The target was crystal protein ET79 from Lysobacter antibioticus, possibly just one domain of it: MSDSTSRKQSKDAARSVVVTLRNNTPFDLQLNRNTESLPHGKWDEYPPAFIRSGDKGAWKTESDELMSGTEGRVSYNILDQSHNSVSVNWDDPFQGSDADGGSVSDTNRYKLDTPGPISGNNVEMDFTLRYLG

The starting design was a 66-residue minibinder: MKKLSEEERKELEKLLDIIRDAMNEAERLSYKAARKAGKSGSGASAFTDAVYDKMLDLYFEVKDLL

Folding the sequences together gives this model.
């Protein structure tokens, strides 16, 4: 019996980030559990356990109190039999510019395309993991 | 059997899709449990983690047949 109140509180969040990770590799990505981090904010949509080769996954975080931002990190194991991984970071602070970033464990085999500078309270950040061969 | 027919390959790919979907649902449920416990990540209970790990083992067993 909390549906309308919960939806209203969610719509009133001061800041939110939707992160999309596109898997442009021939390998499945498997969420590296226990490495995800959300030092600021709360999960509204949690990352999927798998992102299929050629598909995308998405998650959403939002601020959890007035005048606060949301910031986090997730990592996926790249199931390429070489123990590679990709890490995606986002930061949508209450003050200052939004930030995003990430890394791959093997920059010779993978490239993570990150979005450029983004501004706004409710943003969408698109990352693409590419396979270099 | 070392070689797969086209039909066998297609059936195993369908099975992988089913496993991926089940794993994604299991992760979603783990998130709901973690949120209720005040945690910021997945893996809310040892029992839920054990089921997740068994399903992941199944994923790799099917993958190895391809």
């Amino acid at each position: 019996m909390s549906d309308s109140t919960s939806r209203k509180q969610s719509k009133d969040a001061a800041r939110s980030v939707v992160v999309t990770l596109r898997n442009n590799t021939p390998f499945d990505l498997q969420l590296n559990r226990n490495t995800e981090s959300l030092p600021h904010g709360k999960w509204d949509e949690y990352p999927p356990a798998f992102i299929r080769s050629g598909d995308k996954g998405a998650w959403k975080t939002e601020s959890d109190e007035l005048m606060s931002g949301t910031e986090g990190r997730v990592s996926y194991n790249i199931l390429d039999q070489s123990h590679n991984s990709v890490s995606v970071n986002w930061d949508d602070p209450f003050q200052g510019s939004d930030a995003d970033g990430g890394s791959v464990s093997d920059t010779n085999r993978y490239k993570l395309d990150t979005p450029g500078p983004i501004s706004g309270n409710n943003v969408e950040m698109d990352f693409t993991l590419r396979y270099l061969g | 059997m070392k070689k797969l027919s086209e039909e066998e390959r297609k059936e195993l790919e369908k099975l992988l899709d089913i496993i991926r979907d089940a794993m994604n649902e299991a992760e979603r449920l783990s998130y709901k449990a973690a949120r209720k416990a005040g945690k910021s990540g997945s893996g809310a209970s040892a029992f839920t983690d054990a089921v997740y790990d068994k399903m992941l083992d199944l994923y790799f067993e099917v993958k190895d047949l391809l």

The site combined target strand residues, including Gln30, Leu31 and Trp43, with loops carrying Asp28, Arg33, Tyr46, Ala49, Phe50 and Arg52. Two binder helices lay against this mixture of aromatic and charged groups. All structures and binding effects here were predicted from modelled interfaces, and none was measured.

The first trial changed asparagine 24 to proline, glycine 41 to asparagine and tyrosine 52 to isoleucine. On the first helix, Asn24 had hydrogen-bonded to the target backbone at Ala49 and Phe50. On the second, Gly41 had grazed the target's Glu36 and Trp43, while Tyr52 had bonded to its Gln30 and rested against Arg33 and Ala49. Computed binding went down, and no reliable pose emerged. Proline cannot replace those hydrogen bonds and tends to disrupt helices, though any of the edits could have contributed.

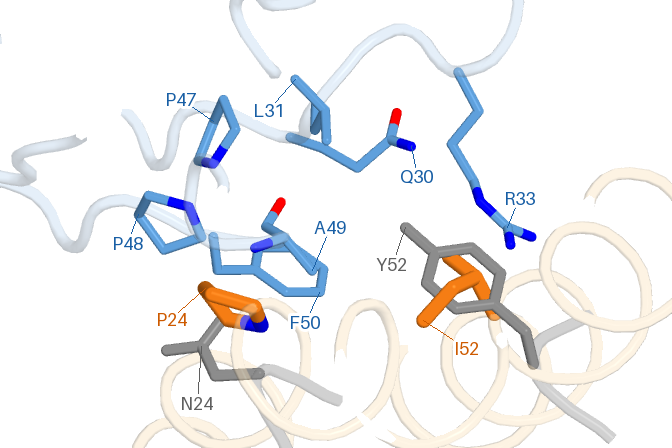
Asparagine 24 to proline and tyrosine 52 to isoleucine, overlaid on the earlier pose, with old side chains gray, new ones orange and target residues, including Gln30, Ala49 and Phe50, blue. Dashes in these pictures mark polar contacts in a single prediction; only those that persist from model to model count as bonds in the text.

Next came methionine 23 to valine, serine 30 to leucine and aspartate 49 to glutamine. Met23 had touched the target's Phe50, while the other two had held its Arg33 by a hydrogen bond and a salt bridge. The variant scored level with the start and was set aside. Val23 still reached Phe50, Leu30 made no lasting contact and Gln49 only brushed Arg33. A new bond from the binder's Thr48 to that arginine may have compensated.

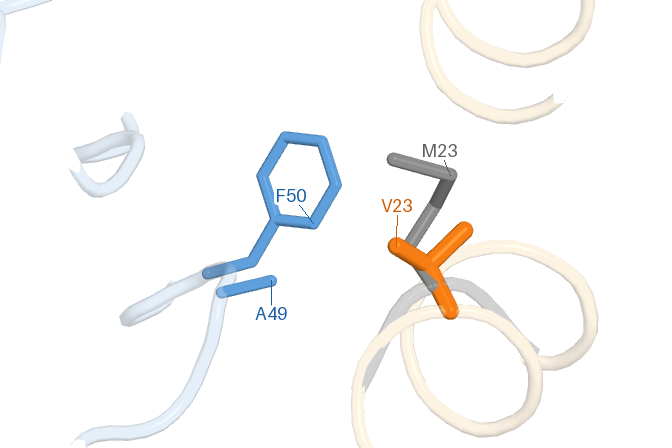
Methionine 23 to valine, with the target's Ala49 and Phe50.

Trial 3 changed glutamate 27 to methionine and lysine 32 to histidine, both on the first helix. Glu27 had lain among the target's Leu31, Tyr46 and Ala49, paired with Arg33 but close to the like-charged Glu36; Lys32 had no stable partner. The pair was predicted to improve binding and became the running best. The pose shifted, placing Met27 against the target's Ala49 and His32 against Asp44, while the binder's Thr48 gained Tyr46 and its Tyr52 gained Leu31. Both salt bridges to Arg33 were lost, so replacing a partly buried charge with nonpolar contact may have been worth more.

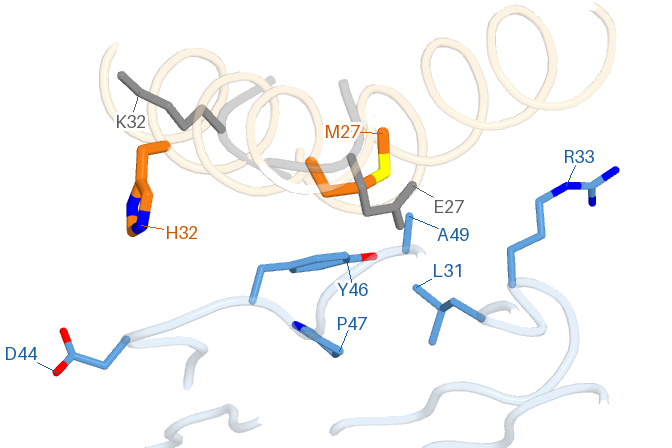
Glutamate 27 to methionine and lysine 32 to histidine, with the target's Arg33, Asp44, Tyr46 and Ala49.

The fourth trial paired asparagine 24 to valine with phenylalanine 60 to threonine. Asn24 had kept its bonds to the target backbone and touched Pro48, whereas Phe60 only skimmed the target's Gln30. Computed binding fell steeply, and the binder could not be placed with confidence. Valine has no polar group to satisfy a backbone, making position 24 the likelier cause.

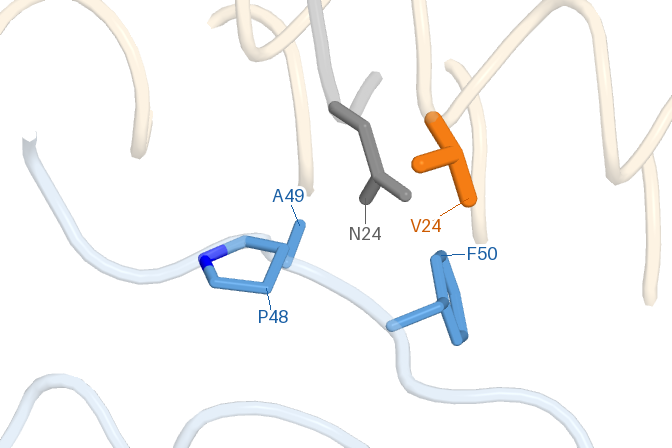
Asparagine 24 to valine, with the target's Pro48, Ala49 and Phe50.

Histidine 32 to arginine and aspartate 49 to glycine followed. His32 had rested on the target's Asp44, and Asp49 had touched Arg33 while sitting near the negative Glu36. This variant scored above the running best and replaced it. Arg32 only grazed the target's Glu45, and Gly49 its Arg33. With so little new contact, relief of charge repulsion is a plausible explanation, although the edits were not separated.

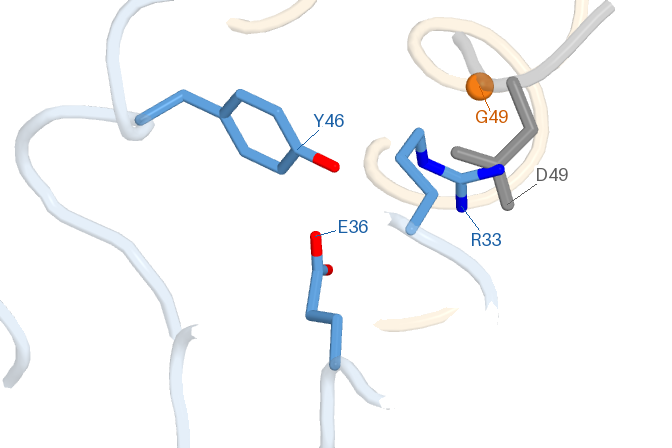
Aspartate 49 to glycine, with the target's Arg33, Glu36 and Tyr46.

Trial 6 changed aspartate 17 to glutamate, aspartate 21 to glutamate and arginine 28 to isoleucine. Both aspartates had formed salt bridges with the target's Arg52, Asp17 adding a backbone hydrogen bond, and Arg28 had brushed the target's Glu45. Computed binding dropped sharply. Glu17 kept only the salt bridge, Glu21 nearly lost contact and Ile28 found no partner. The longer acids may have fitted Arg52 poorly, but the contacts hardly explain so large a fall.

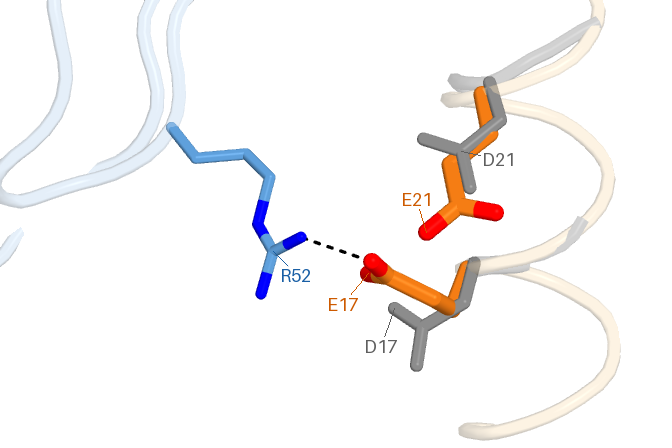
Aspartate 17 to glutamate and aspartate 21 to glutamate, with the target's Arg52.

The seventh trial combined tyrosine 31 to phenylalanine, glycine 41 to alanine and serine 45 to alanine. Tyr31 had lain against the target's Trp43 and Tyr46, bonding to the Trp43 backbone. Gly41 had no steady contact, and Ser45 had made a backbone hydrogen bond with the target's Arg33. Computed binding went up, and all three edits were carried forward. Phe31 now touched the target's Trp43, Asp44 and Tyr46, Ala41 met Lys42, and Ala45 nestled against Trp43 and Tyr46. The binder's Asp53 also paired with Arg33. Shedding hydroxyls probably suited this aromatic patch, and alanine generally stabilizes helices.

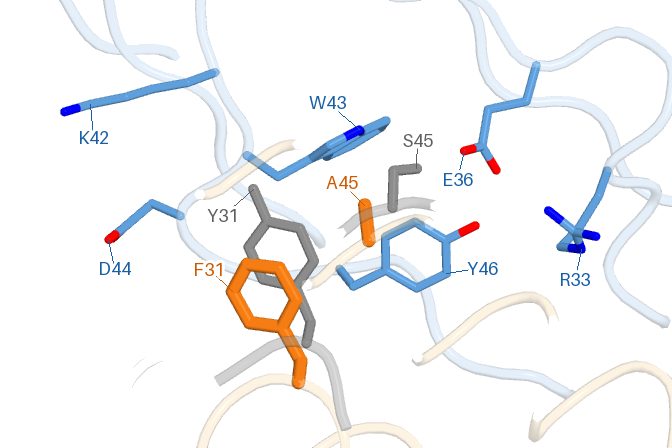
Tyrosine 31 to phenylalanine and serine 45 to alanine, with the target's Arg33, Trp43, Asp44 and Tyr46.

Trial 8 changed phenylalanine 31 to tyrosine and tyrosine 52 to phenylalanine. Phe31 had covered that aromatic patch, while Tyr52 had touched the target's Leu31, Arg33 and Ala49 and bonded to Gln30 and the Leu31 backbone. The result scored far below the running best. Tyr31 regained its bond to the target's Trp43 but lost Asp44, and Phe52 kept its packing without the hydrogen bonds. This trial alone could not show which hydroxyl mattered.

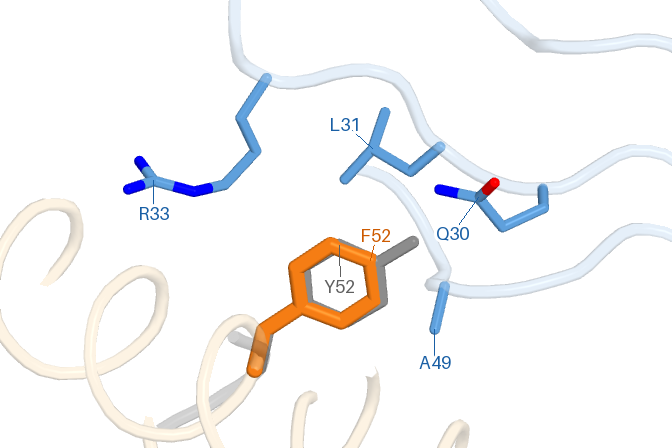
Tyrosine 52 to phenylalanine, with the target's Gln30, Leu31, Arg33 and Ala49.

Lysine 14 to arginine was then tried with threonine 48 to alanine. Lys14 had no regular partner, and Thr48 had leaned on the target's Tyr46. Computed binding held steady, and neither edit was kept. Arg14 stayed free, Ala48 scarcely reached Tyr46, and the binder's Met27 picked up the target's Pro48. The threonine contact appeared dispensable.

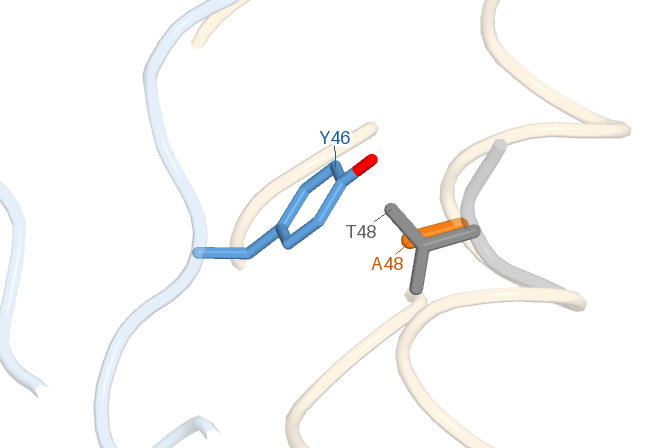
Threonine 48 to alanine, with the target's Tyr46.

The tenth trial changed asparagine 24 to methionine, leucine 56 to glutamine and tyrosine 59 to valine. Asn24 had bonded to the target backbone, Leu56 had touched the target's Gln30, and Tyr59 had rested on its Phe50. Together the edits were predicted to impair binding severely, leaving no trustworthy pose. The same loss of pose had accompanied proline and valine at position 24, which implicated the missing amide, though that position never changed alone.

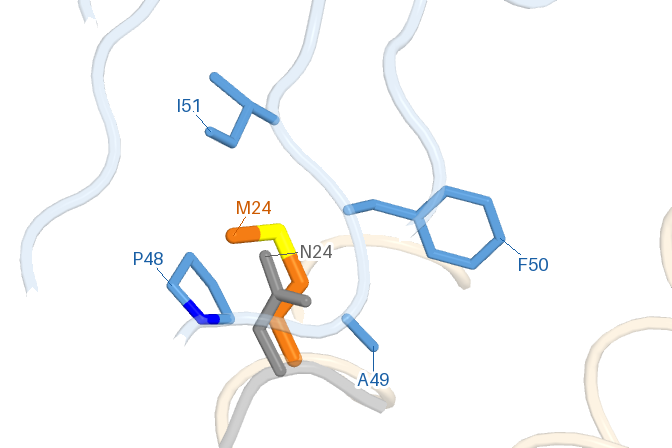
Asparagine 24 to methionine, with the target's Pro48, Ala49, Phe50 and Ile51.

Trial 11 made the edits aspartate 17 to alanine and arginine 20 to alanine. Asp17 had touched the target's Arg52. Arg20 had paired with its Asp28 and lain on Phe50, but near the positive Arg52. The variant scored about the same as the running best, which stayed. Ala17 made only faint contact, while Ala20 still met Phe50. Losing a repulsion may have offset losing the salt bridge.

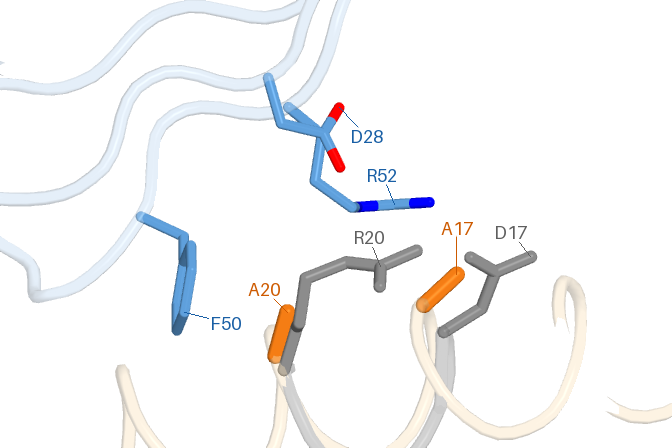
Arginine 20 to alanine and aspartate 17 to alanine, with the target's Asp28, Phe50 and Arg52.

On the second helix, aspartate 53 to serine and leucine 56 to lysine altered residues that had paired with the target's Arg33 and touched its Gln30, respectively. Computed binding was essentially unchanged, and the edits were dropped. Ser53 lost contact and Lys56 just grazed Gln30, suggesting that neither original interaction contributed much.

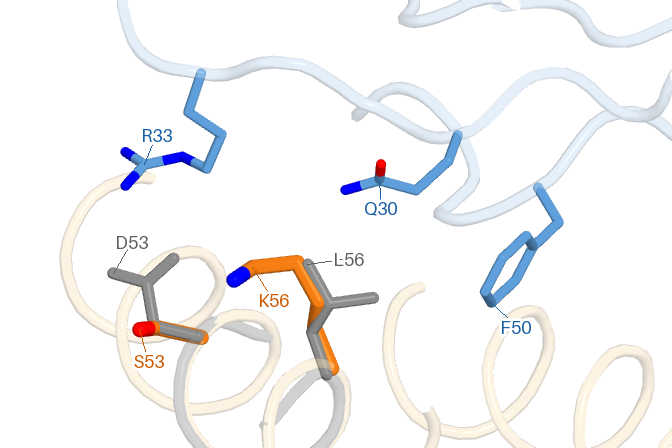
Leucine 56 to lysine and aspartate 53 to serine, with the target's Gln30, Arg33 and Phe50.

Trial 13 combined aspartate 17 to alanine, glutamate 25 to aspartate and tyrosine 52 to phenylalanine. Asp17 had touched the target's Arg52, Glu25 had no steady partner, and Tyr52 had bonded to the target's Gln30 and Leu31. The variant scored on a par with the running best and was not adopted. Ala17 brushed Arg52, Asp25 remained free, and Phe52 again kept the packing without the bonds. That hydroxyl therefore looked optional, pointing to Tyr31 as the likelier cause of the fall in trial 8.

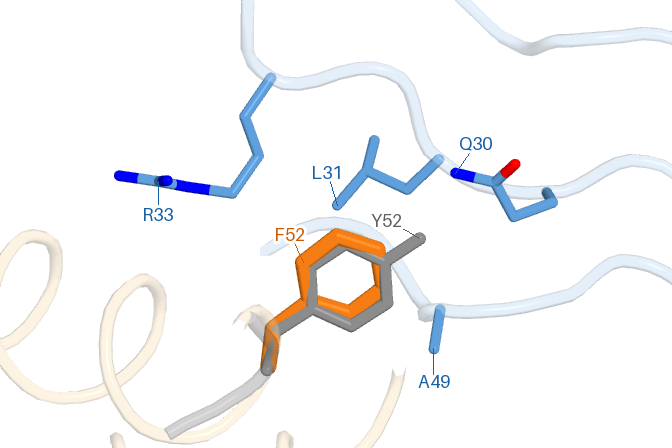
Tyrosine 52 to phenylalanine, with the target's Gln30, Leu31, Arg33 and Ala49.

Arginine 20 to tyrosine came next, with phenylalanine 31 to asparagine. Arg20 had engaged the target's Asp28 and Phe50, and Phe31 its Trp43, Asp44 and Tyr46. Computed binding went down a long way. Tyr20 lay against the target's Phe50 and Arg52 and bonded to the Arg52 backbone. Asn31 bonded to the Trp43 backbone but gave up the ring's packing, and the binder's Ala45 lost Tyr46. Uncovering the aromatic patch was the more likely cost.

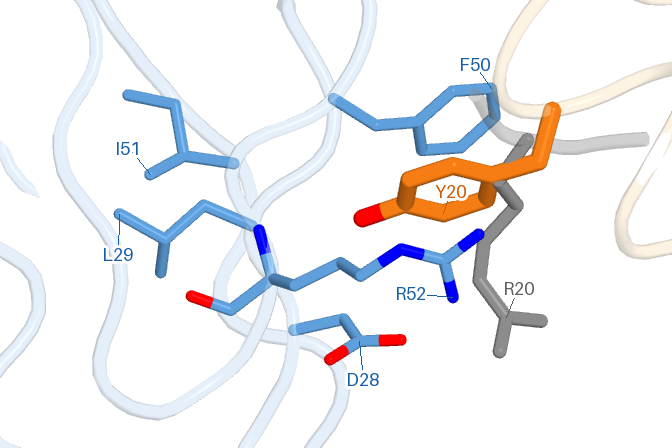
Arginine 20 to tyrosine, with the target's Asp28, Phe50 and Arg52.

Trial 15 changed methionine 23 to phenylalanine and phenylalanine 60 to tryptophan. Met23 had touched the target's Phe50, and Phe60 had skimmed its Gln30. The pair was predicted to impair binding. Phe23 reached both Ala49 and Phe50 on the target, and Trp60 reached Leu79. These added contacts did not explain the decline, though the larger rings may have fitted awkwardly.

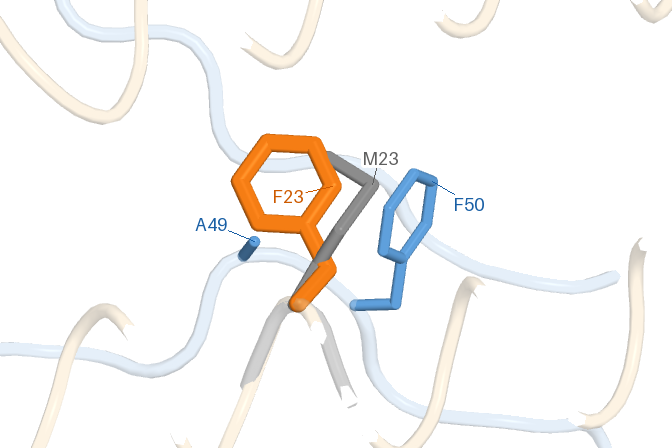
Methionine 23 to phenylalanine, with the target's Ala49 and Phe50.

Arginine 20 to glutamate and phenylalanine 31 to arginine replaced the partner of the target's Asp28 and the ring over its Trp43 and Tyr46. The variant scored below the running best. Glu20 paired with the target's Arg52, and Arg31 paired with Glu36 while touching Trp43, Tyr46 and Pro47. However, the pose shifted: the binder's Asp21 lost its salt bridge to Arg52, and its Asn24 lost the bond to Phe50. The new charge pairs apparently did not repay that disturbance.

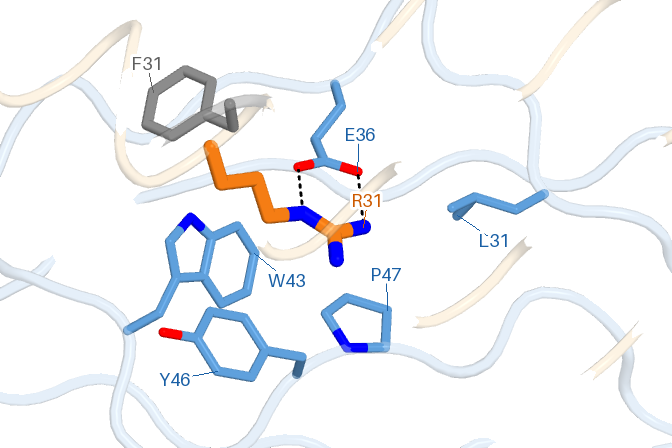
Phenylalanine 31 to arginine, with the old binder overlaid on the new pose and the target's Glu36, Trp43, Tyr46 and Pro47.

Trial 17 changed glycine 49 to alanine and leucine 56 to phenylalanine. Gly49 had made a backbone hydrogen bond with the target's Arg33, and Leu56 had touched its Gln30. Computed binding went down. The new alanine pressed against Arg33 without that bond, and Phe56 still touched Gln30. Even a methyl group may have crowded the arginine, although the larger ring could also have been responsible.

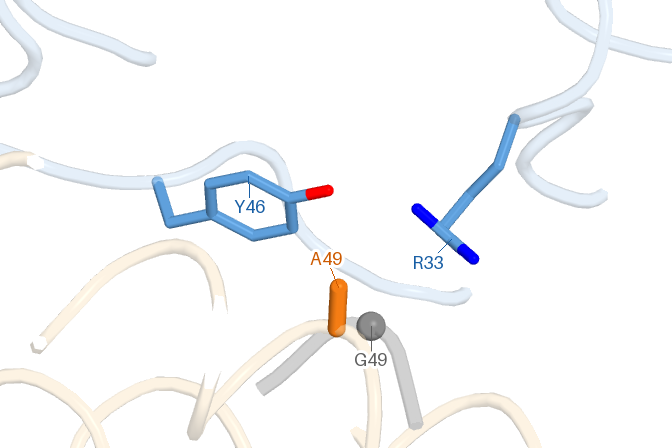
Glycine 49 to alanine, with the target's Arg33 and Tyr46.

The overall best was the design from trial 7, carrying Met27, Phe31, Arg32, Ala41, Ala45 and Gly49. It scored far above the start and had a confidently predicted interface: MKKLSEEERKELEKLLDIIRDAMNEAMRLSFRAARKAGKSASGAAAFTGAVYDKMLDLYFEVKDLL

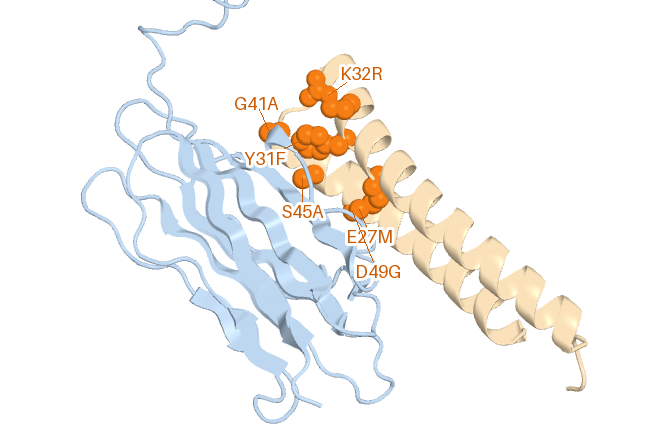
The final complex, with the target pale blue, the binder pale orange and side chains that differ from the start as orange spheres.

For this target, the predictions favored asparagine at binder position 24, bonding to the target backbone at Ala49 and Phe50, and phenylalanine at 31, covering Trp43 and Tyr46. Around these they favored nonpolar methionine at 27, small alanines at 41 and 45, and glycine at 49 beside the target's Arg33. An aromatic ring at 52, with or without its hydroxyl, suited the target's Leu31, Arg33 and Ala49. Asp21 and Tyr59 stayed in contact with the target's Arg52 and Phe50, respectively, while binder positions 17, 20, 48 and 53 tolerated smaller residues.

The predictions argued against nonpolar replacements at 24, polar or charged ones at 31, acids near the target's Glu36, and added bulk at 23, 56 or 60. Because edits came in groups, each of these preferences remains an inference. Overall, a close nonpolar fit around a well-placed asparagine was predicted to serve better than additional salt bridges.